# Substitutions in a nanobody against ParE

The target is the plasmid stabilization system protein ParE from Verrucomicrobiota.

Target sequence: MRKLRILPEVTEDTAEAAEWYDRCGGKALGDRFLDVFYSYLPKILLDADIHRPVYRQFKRILIKPFPYAVYFRIHQEWVVVTLVWHTARNPEKLKELLDGRQRS

Starting nanobody, numbered sequentially along the chain: EVKLVESGGGLVQPGGSLRLSCAASGRVFSKYTVGWYRQTPGKQRDLVAGIIGKVYKMYGDSVKGRFTISRDNTKNTVYLQMNSLKPEDTAVYYCAATRRLSFLLEDFPYWGQGTQVTVSS

Predicted complex (target, then binder):
Amino acid sequence: MRKLRILPEVTEDTAEAAEWYDRCGGKALGDRFLDVFYSYLPKILLDADIHRPVYRQFKRILIKPFPYAVYFRIHQEWVVVTLVWHTARNPEKLKELLDGRQRS
Amino acid sequence: EVKLVESGGGLVQPGGSLRLSCAASGRVFSKYTVGWYRQTPGKQRDLVAGIIGKVYKMYGDSVKGRFTISRDNTKNTVYLQMNSLKPEDTAVYYCAATRRLSFLLEDFPYWGQGTQVTVSS
């Protein structure tokens, strides 16, 4: 049975998104983003094997209704949540961040 | 900074139930990841249960199905409901808190004093 690990950088990723939503629709919206993200963590852990990699060993899941994806990889008995990313942002930057966080 | 106070420990017969409480003072507790750990003499602290936000919960294999973690942000309190207690559950139970999204022992800077749970006939 696998365990979930969430990189410290993901804390920053989700905080940035929540802060942006706070500015757009108030603190309730930012809090809702965080709650939705947290609700996907059990799904990621349970279904990690089903997902096909989309870049190197990284798999992804979209977190509805927000335009964000969660990137994760399997390493031994761990499912490692590596990046939370707005789906409209630059895919070259996405690859750069995933490569950099894989080594940490 | 946050201060944590556990309560609800005690002596109980096998098959019995206890509810542990972890009350926090100081900063906004709702933004903390909270874990319950337990320790028996001569062993390291083991994760019993953890909670991120309100919805993501994790349990140690030996307590899964018997223990339930929950939180009440209006009371700045996290609960551990322990049902179907066994002698193997005898330990000191610690509440811990972190700002990180992690249940790794080394990621928890804030700890309570511990509360003893003894399960014996």

The structures and outcomes described here are all computed predictions, and none has been measured.

## Y56F

Binder Tyr56, in CDR2, rests against target Leu4, Leu41 and Pro42. Should Y56F be made, recognition of the target is predicted to continue essentially unaltered. Phenylalanine keeps the same partners, which suggests that the ring matters more than the hydroxyl on this nonpolar patch. The starting design remains the baseline.

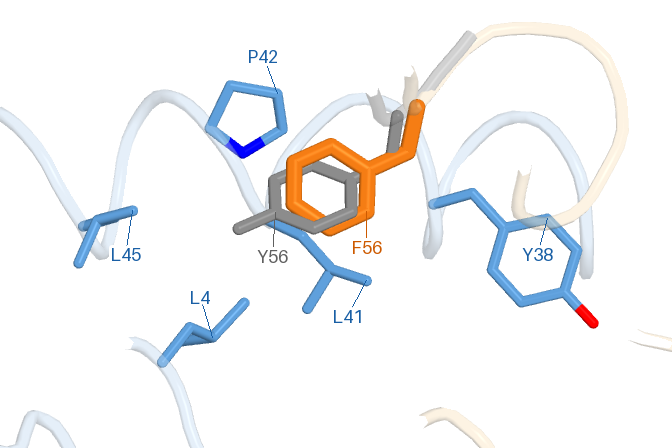
Y56F, with the old side chain in gray, the new one in orange, and target Leu4, Tyr38, Leu41, Pro42 and Leu45 in blue. The close-ups each come from a single predicted structure, whose polar contacts are dashed; the text follows the consensus of the predictions, so the two can differ.

## K31R

Binder Lys31, in CDR1, has no stable contact with the target. The K31R variant is predicted to gain a great deal of affinity. Arginine forms salt bridges with target Asp22 and Asp31, lies against target Leu34, and hydrogen-bonds to the backbone of target Lys27 despite that residue's nearby positive charge.

Lysine is also positive, so the likely advantage is arginine's longer reach and its guanidinium group, which can donate hydrogen bonds in several directions. This variant becomes the baseline.

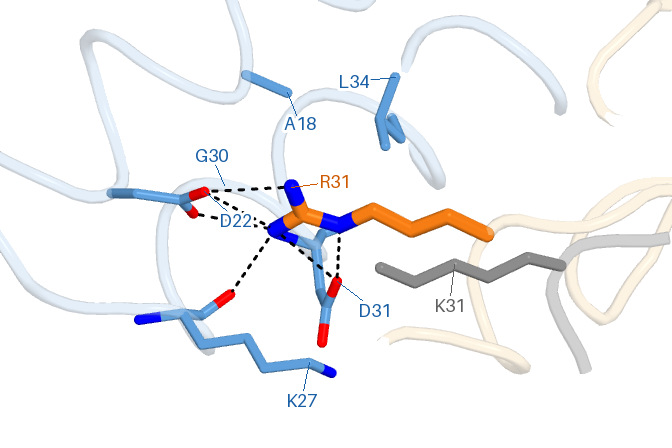
K31R among target Asp22, Lys27, Asp31 and Leu34.

## R31L and Y56T

Leucine replaces binder Arg31, which bridges the two target aspartates, and threonine replaces binder Tyr56 on the nonpolar patch. For this variant, predicted affinity relative to the baseline falls sharply. No reliable bound arrangement emerges. Losing the salt bridges and losing the ring could both contribute, and neither substitution is kept.

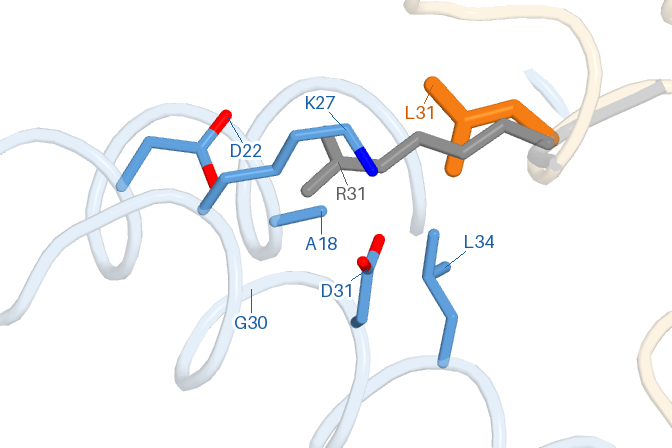
R31L laid onto the earlier design's pose, near target Asp22, Lys27, Asp31 and Leu34.

## R31H and L101D

Consider R31H, at the salt-bridging position, together with L101D in CDR3, where leucine meets target Ile6, Phe37 and Tyr38. Relative to the baseline, modelled affinity is greatly lowered, and the binder's placement is uncertain. Histidine is shorter than arginine and mostly neutral, while aspartate would bring charge to a hydrophobic surface. Either could be responsible, and the baseline stands.

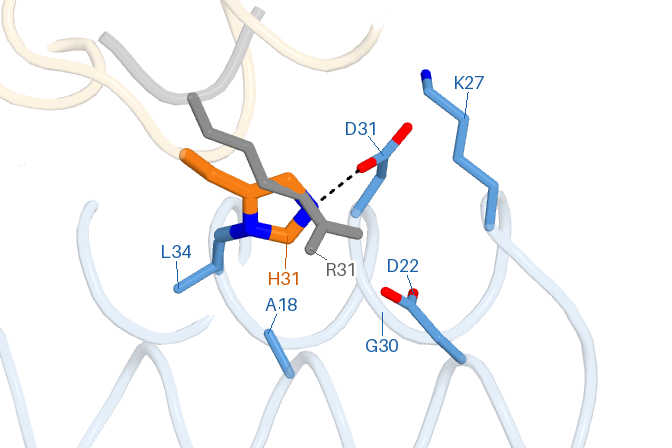
R31H with target Asp22, Lys27, Asp31 and Leu34.

## S30T and G53I

Binder Ser30, in CDR1, hydrogen-bonds to target Lys27, and binder Gly53, in CDR2, grazes target Asp35 and Tyr38. Should S30T and G53I be made, recognition is expected to deteriorate severely. There is no dependable complex to inspect. Isoleucine may crowd a space that suits glycine, but its effect cannot be separated from threonine's. Both are dropped.

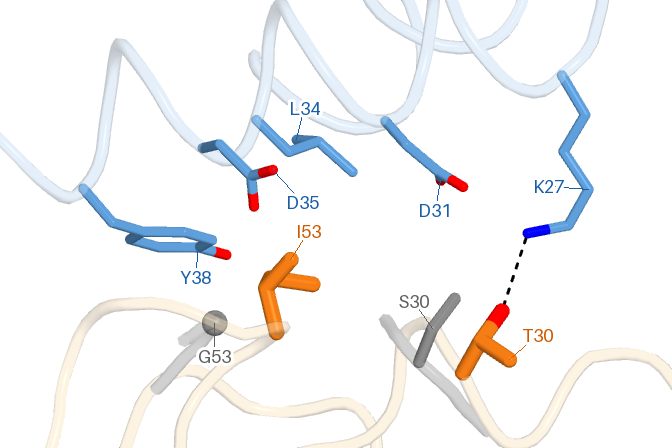
G53I and S30T with target Lys27, Asp31, Leu34, Asp35 and Tyr38.

## R31T

Here the only change is threonine for binder Arg31, the partner of target Asp22 and Asp31. The R31T variant is predicted to lose much of its affinity and has no well-defined position on the target. A short, neutral side chain presumably cannot span the aspartates, even with a hydroxyl. Arginine stays.

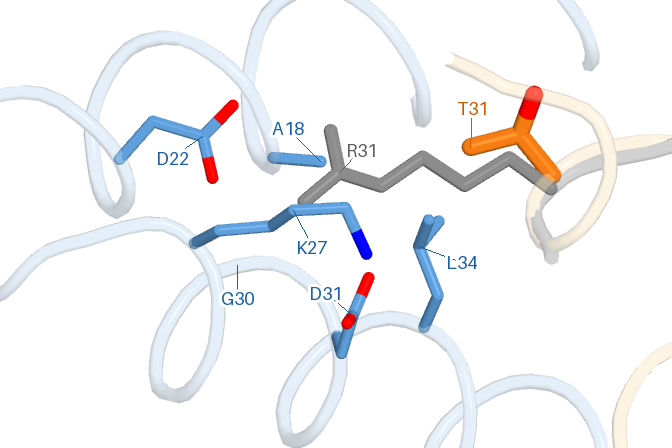
R31T superimposed on the earlier design's pose, with target Asp22, Lys27, Asp31 and Leu34.

## R31M

Besides its polar contacts, binder Arg31 leans on target Leu34. For the R31M variant, computed affinity falls far below the baseline, and the binding geometry is unresolved. Methionine is long and flexible, so those properties apparently cannot stand in for a charged, hydrogen-bonding tip. The baseline is unchanged.

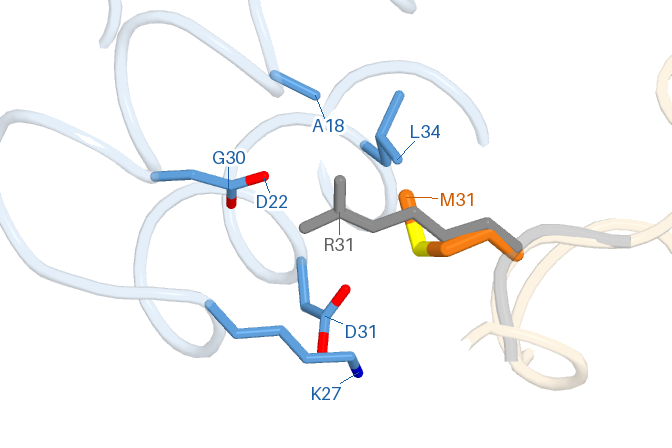
R31M placed on the earlier design's pose, beside target Asp22, Lys27, Asp31 and Leu34.

## Y56T and L101F

Consider Y56T with L101F. Binder Tyr56 covers target Leu4, Leu41 and Pro42, while binder Leu101 touches target Ile6, Phe37 and Tyr38. Relative to the baseline, predicted affinity is greatly lowered.

Binder Thr56 only brushes target Tyr38 and Pro42. Binder Phe101 keeps leucine's partners and adds target Val10, Thr11 and Thr14, and binder Arg31 picks up target Gly30. The lost ring at position 56 may outweigh these additions, or phenylalanine may itself fit poorly. Neither substitution is carried forward.

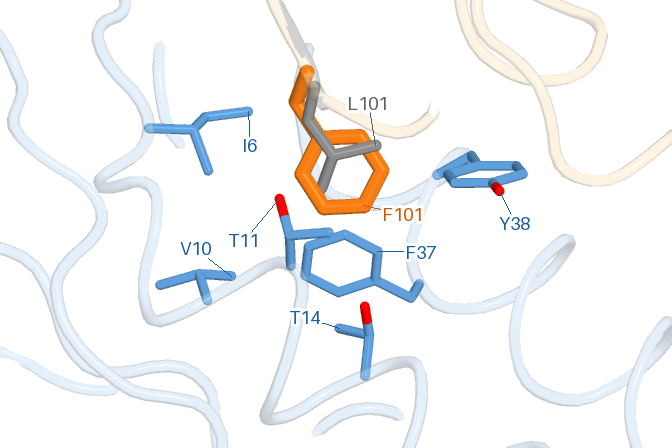
L101F among target Ile6, Val10, Thr11, Thr14, Phe37 and Tyr38.

## V28D

Binder Val28, in CDR1, makes only glancing contact with target Lys27. Should V28D be made, recognition is predicted to improve. Aspartate settles against that lysine and forms a salt bridge with it. The charge pairing probably explains the gain, which comes even though binder Leu101 loses contact with target Tyr38. The new baseline carries K31R and V28D.

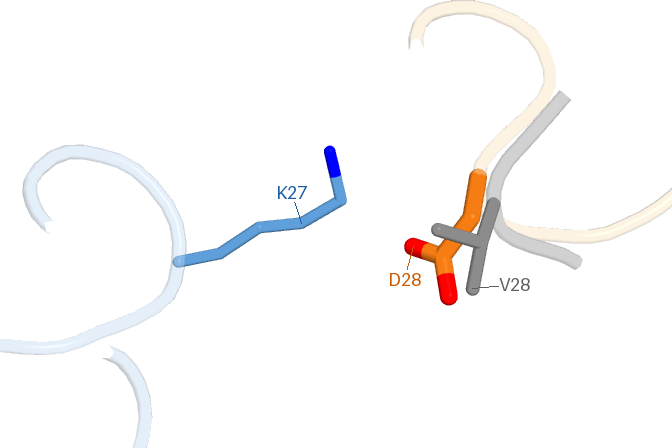
V28D beside target Lys27.

## V55L

In this baseline, binder Val55 of CDR2 sits against target Ser39. The V55L variant is expected to lose affinity. Although larger, leucine only skims that serine, so valine's compact, branched shape may fit the spot better. Valine is retained.

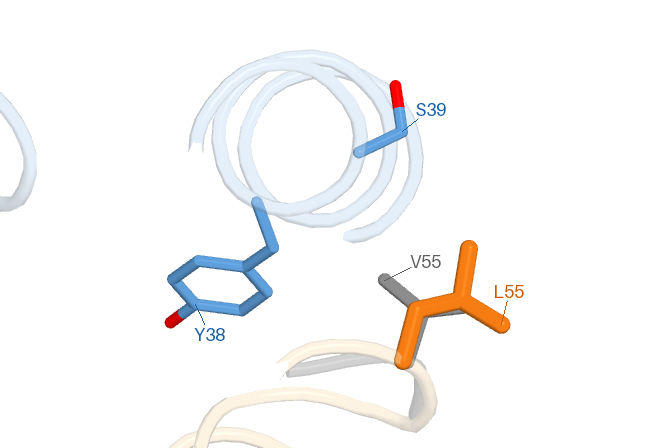
V55L with target Tyr38 and Ser39.

## R31L

Leucine again replaces binder Arg31 opposite target Asp22 and Asp31, now as a single substitution and with binder Asp28 present. For this variant, modelled affinity falls steeply, and no trustworthy complex results. Removing arginine is thus enough for a large predicted loss even with binder Tyr56 intact, and the added aspartate apparently cannot compensate. The baseline holds.

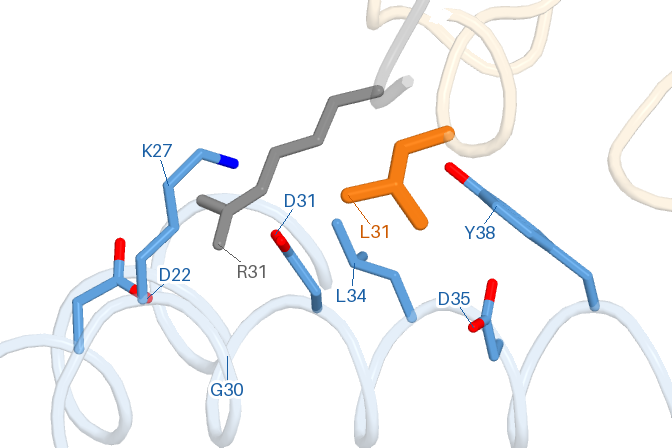
R31L with target Asp22, Lys27, Asp31, Leu34, Asp35 and Tyr38.

## L101H

Consider L101H, where the binder's leucine contacts target Ile6 and Phe37 and makes a backbone hydrogen bond to target Thr11. Relative to the baseline, predicted affinity is lowered.

Histidine touches target Ile6, Val10, Phe37 and Tyr38 and hydrogen-bonds to target Thr14, while binder Arg31 gains packing against target Lys27. Burying a polar ring among largely hydrophobic neighbors may cost more than the new contacts return. Leucine stays.

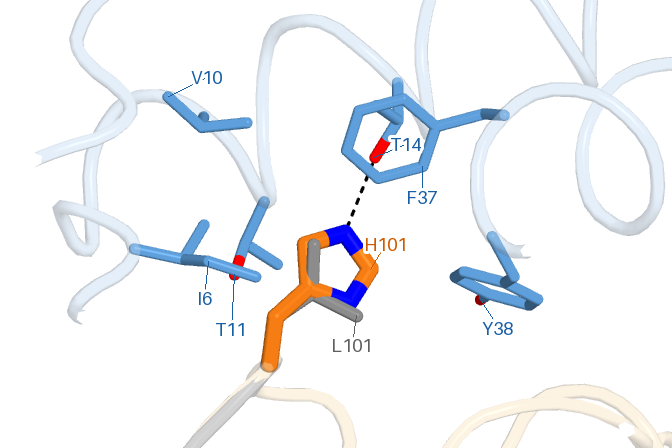
L101H among target Ile6, Val10, Thr11, Thr14, Phe37 and Tyr38.

## L104R

Binder Leu104, in CDR3, has no consistent partner on the target. Should L104R be made, predicted recognition stays about the same. Arginine finds no lasting contact either, which is probably why so different a side chain is tolerated. The substitution is not adopted.

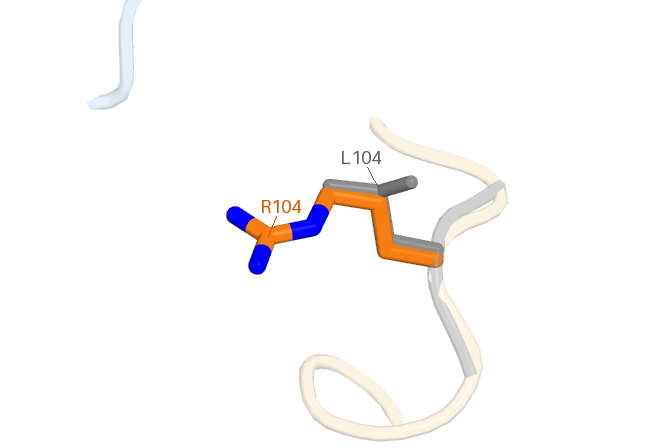
L104R, with no target residue close enough to be drawn.

## I52K

Binder Ile52, in CDR2, lies against target Tyr38. The I52K variant is predicted to lose affinity. Lysine still touches that tyrosine, and contacts appear elsewhere: binder Ser30 hydrogen-bonds to target Asp31, binder Arg31 meets target Lys27, and binder Lys54 makes a backbone hydrogen bond to target Asp35.

These contacts do not explain the loss, though partly burying a charge could. The baseline keeps isoleucine.

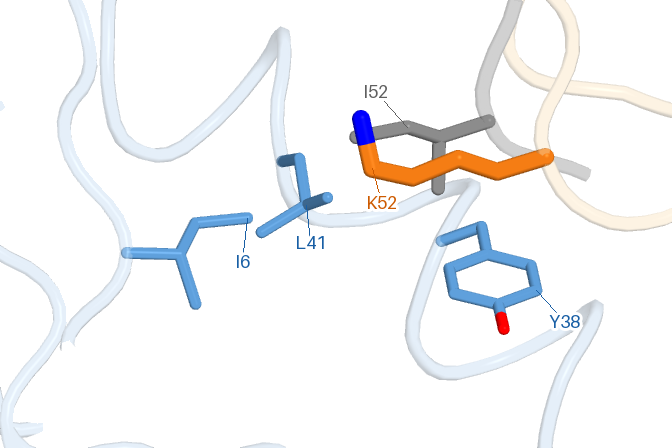
I52K with target Ile6, Tyr38 and Leu41.

## G53P

Binder Gly53 now only skirts target Tyr38. For the G53P variant, computed affinity falls far below the baseline. Proline presses against that tyrosine, binder Lys54 gains a salt bridge with target Asp35, and binder Val55 reaches target Pro42. However, binder Tyr56 comes away from target Leu41 and Pro42.

Proline restricts the backbone, so it plausibly reshapes CDR2 at the expense of the aromatic packing. Glycine is kept.

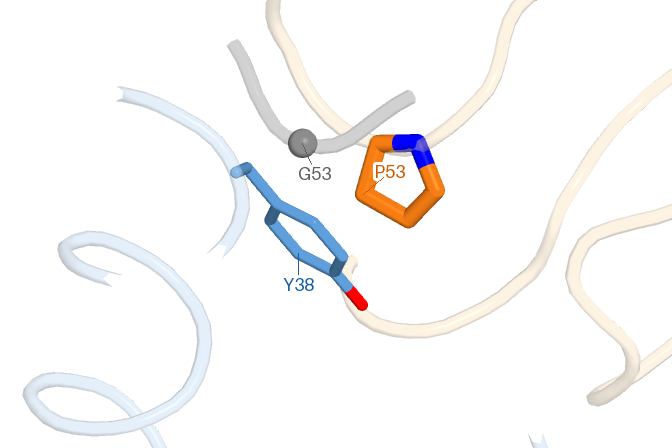
G53P beside target Tyr38.

## V34L and R100M

Consider V34L in CDR1 with R100M in CDR3. Binder Val34 has no persistent target contact, and binder Arg100 rests on target Pro8. Relative to the baseline, predicted affinity is raised.

Binder Met100 keeps the proline contact, and binder Leu34 still has no regular target partner, so the contacts offer no clear explanation. An uncharged side chain may suit the proline better, or leucine may improve packing within the nanobody. Neither substitution can be credited alone, and both are carried forward.

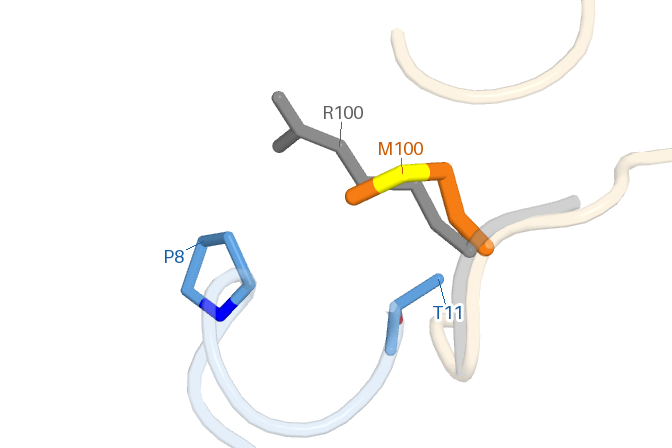
R100M with target Pro8 and Thr11.

## The design with V28D, K31R, V34L and R100M

The best design overall has this sequence: EVKLVESGGGLVQPGGSLRLSCAASGRDFSRYTLGWYRQTPGKQRDLVAGIIGKVYKMYGDSVKGRFTISRDNTKNTVYLQMNSLKPEDTAVYYCAATRMLSFLLEDFPYWGQGTQVTVSS

It is predicted to bind far better than the starting nanobody, and its interface is modelled with confidence.

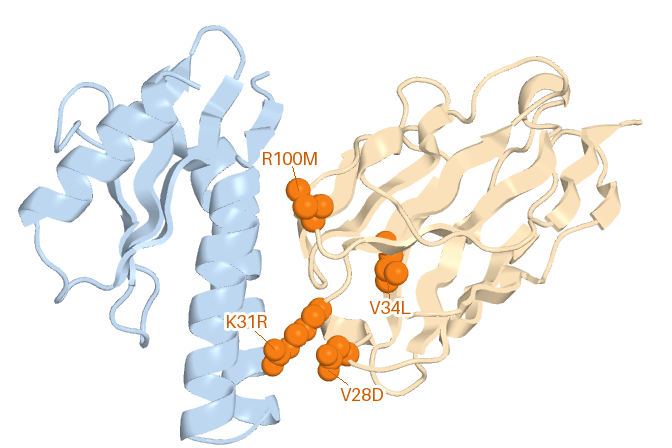
The whole final complex, with the target in pale blue, the binder in pale orange, and side chains that differ from the start as orange spheres.

## What ParE wants from a binder

The predictions most clearly favor arginine at binder position 31, where it joins target Asp22, Asp31 and the backbone of Lys27. Lysine, threonine, methionine and leucine each fare far worse there. Nearby, aspartate at binder position 28 complements the charge of target Lys27.

Elsewhere the favored contacts are mostly nonpolar. They include an aromatic ring at binder position 56, either tyrosine or phenylalanine, over target Leu4, Leu41 and Pro42, along with binder Ile52 on target Tyr38 and a compact valine at binder position 55. In CDR3, binder Leu101 suits the patch around target Ile6 and Phe37. Binder Met100 on target Pro8 is supported only in combination with V34L.

The predictions argue against lysine at binder position 52, histidine at 101, leucine at 55 and proline at 53, where glycine is the safest choice. Several of those variants add contacts yet lose predicted affinity, so matching the local chemistry and preserving the loop shape appear to matter more than touching more of the target.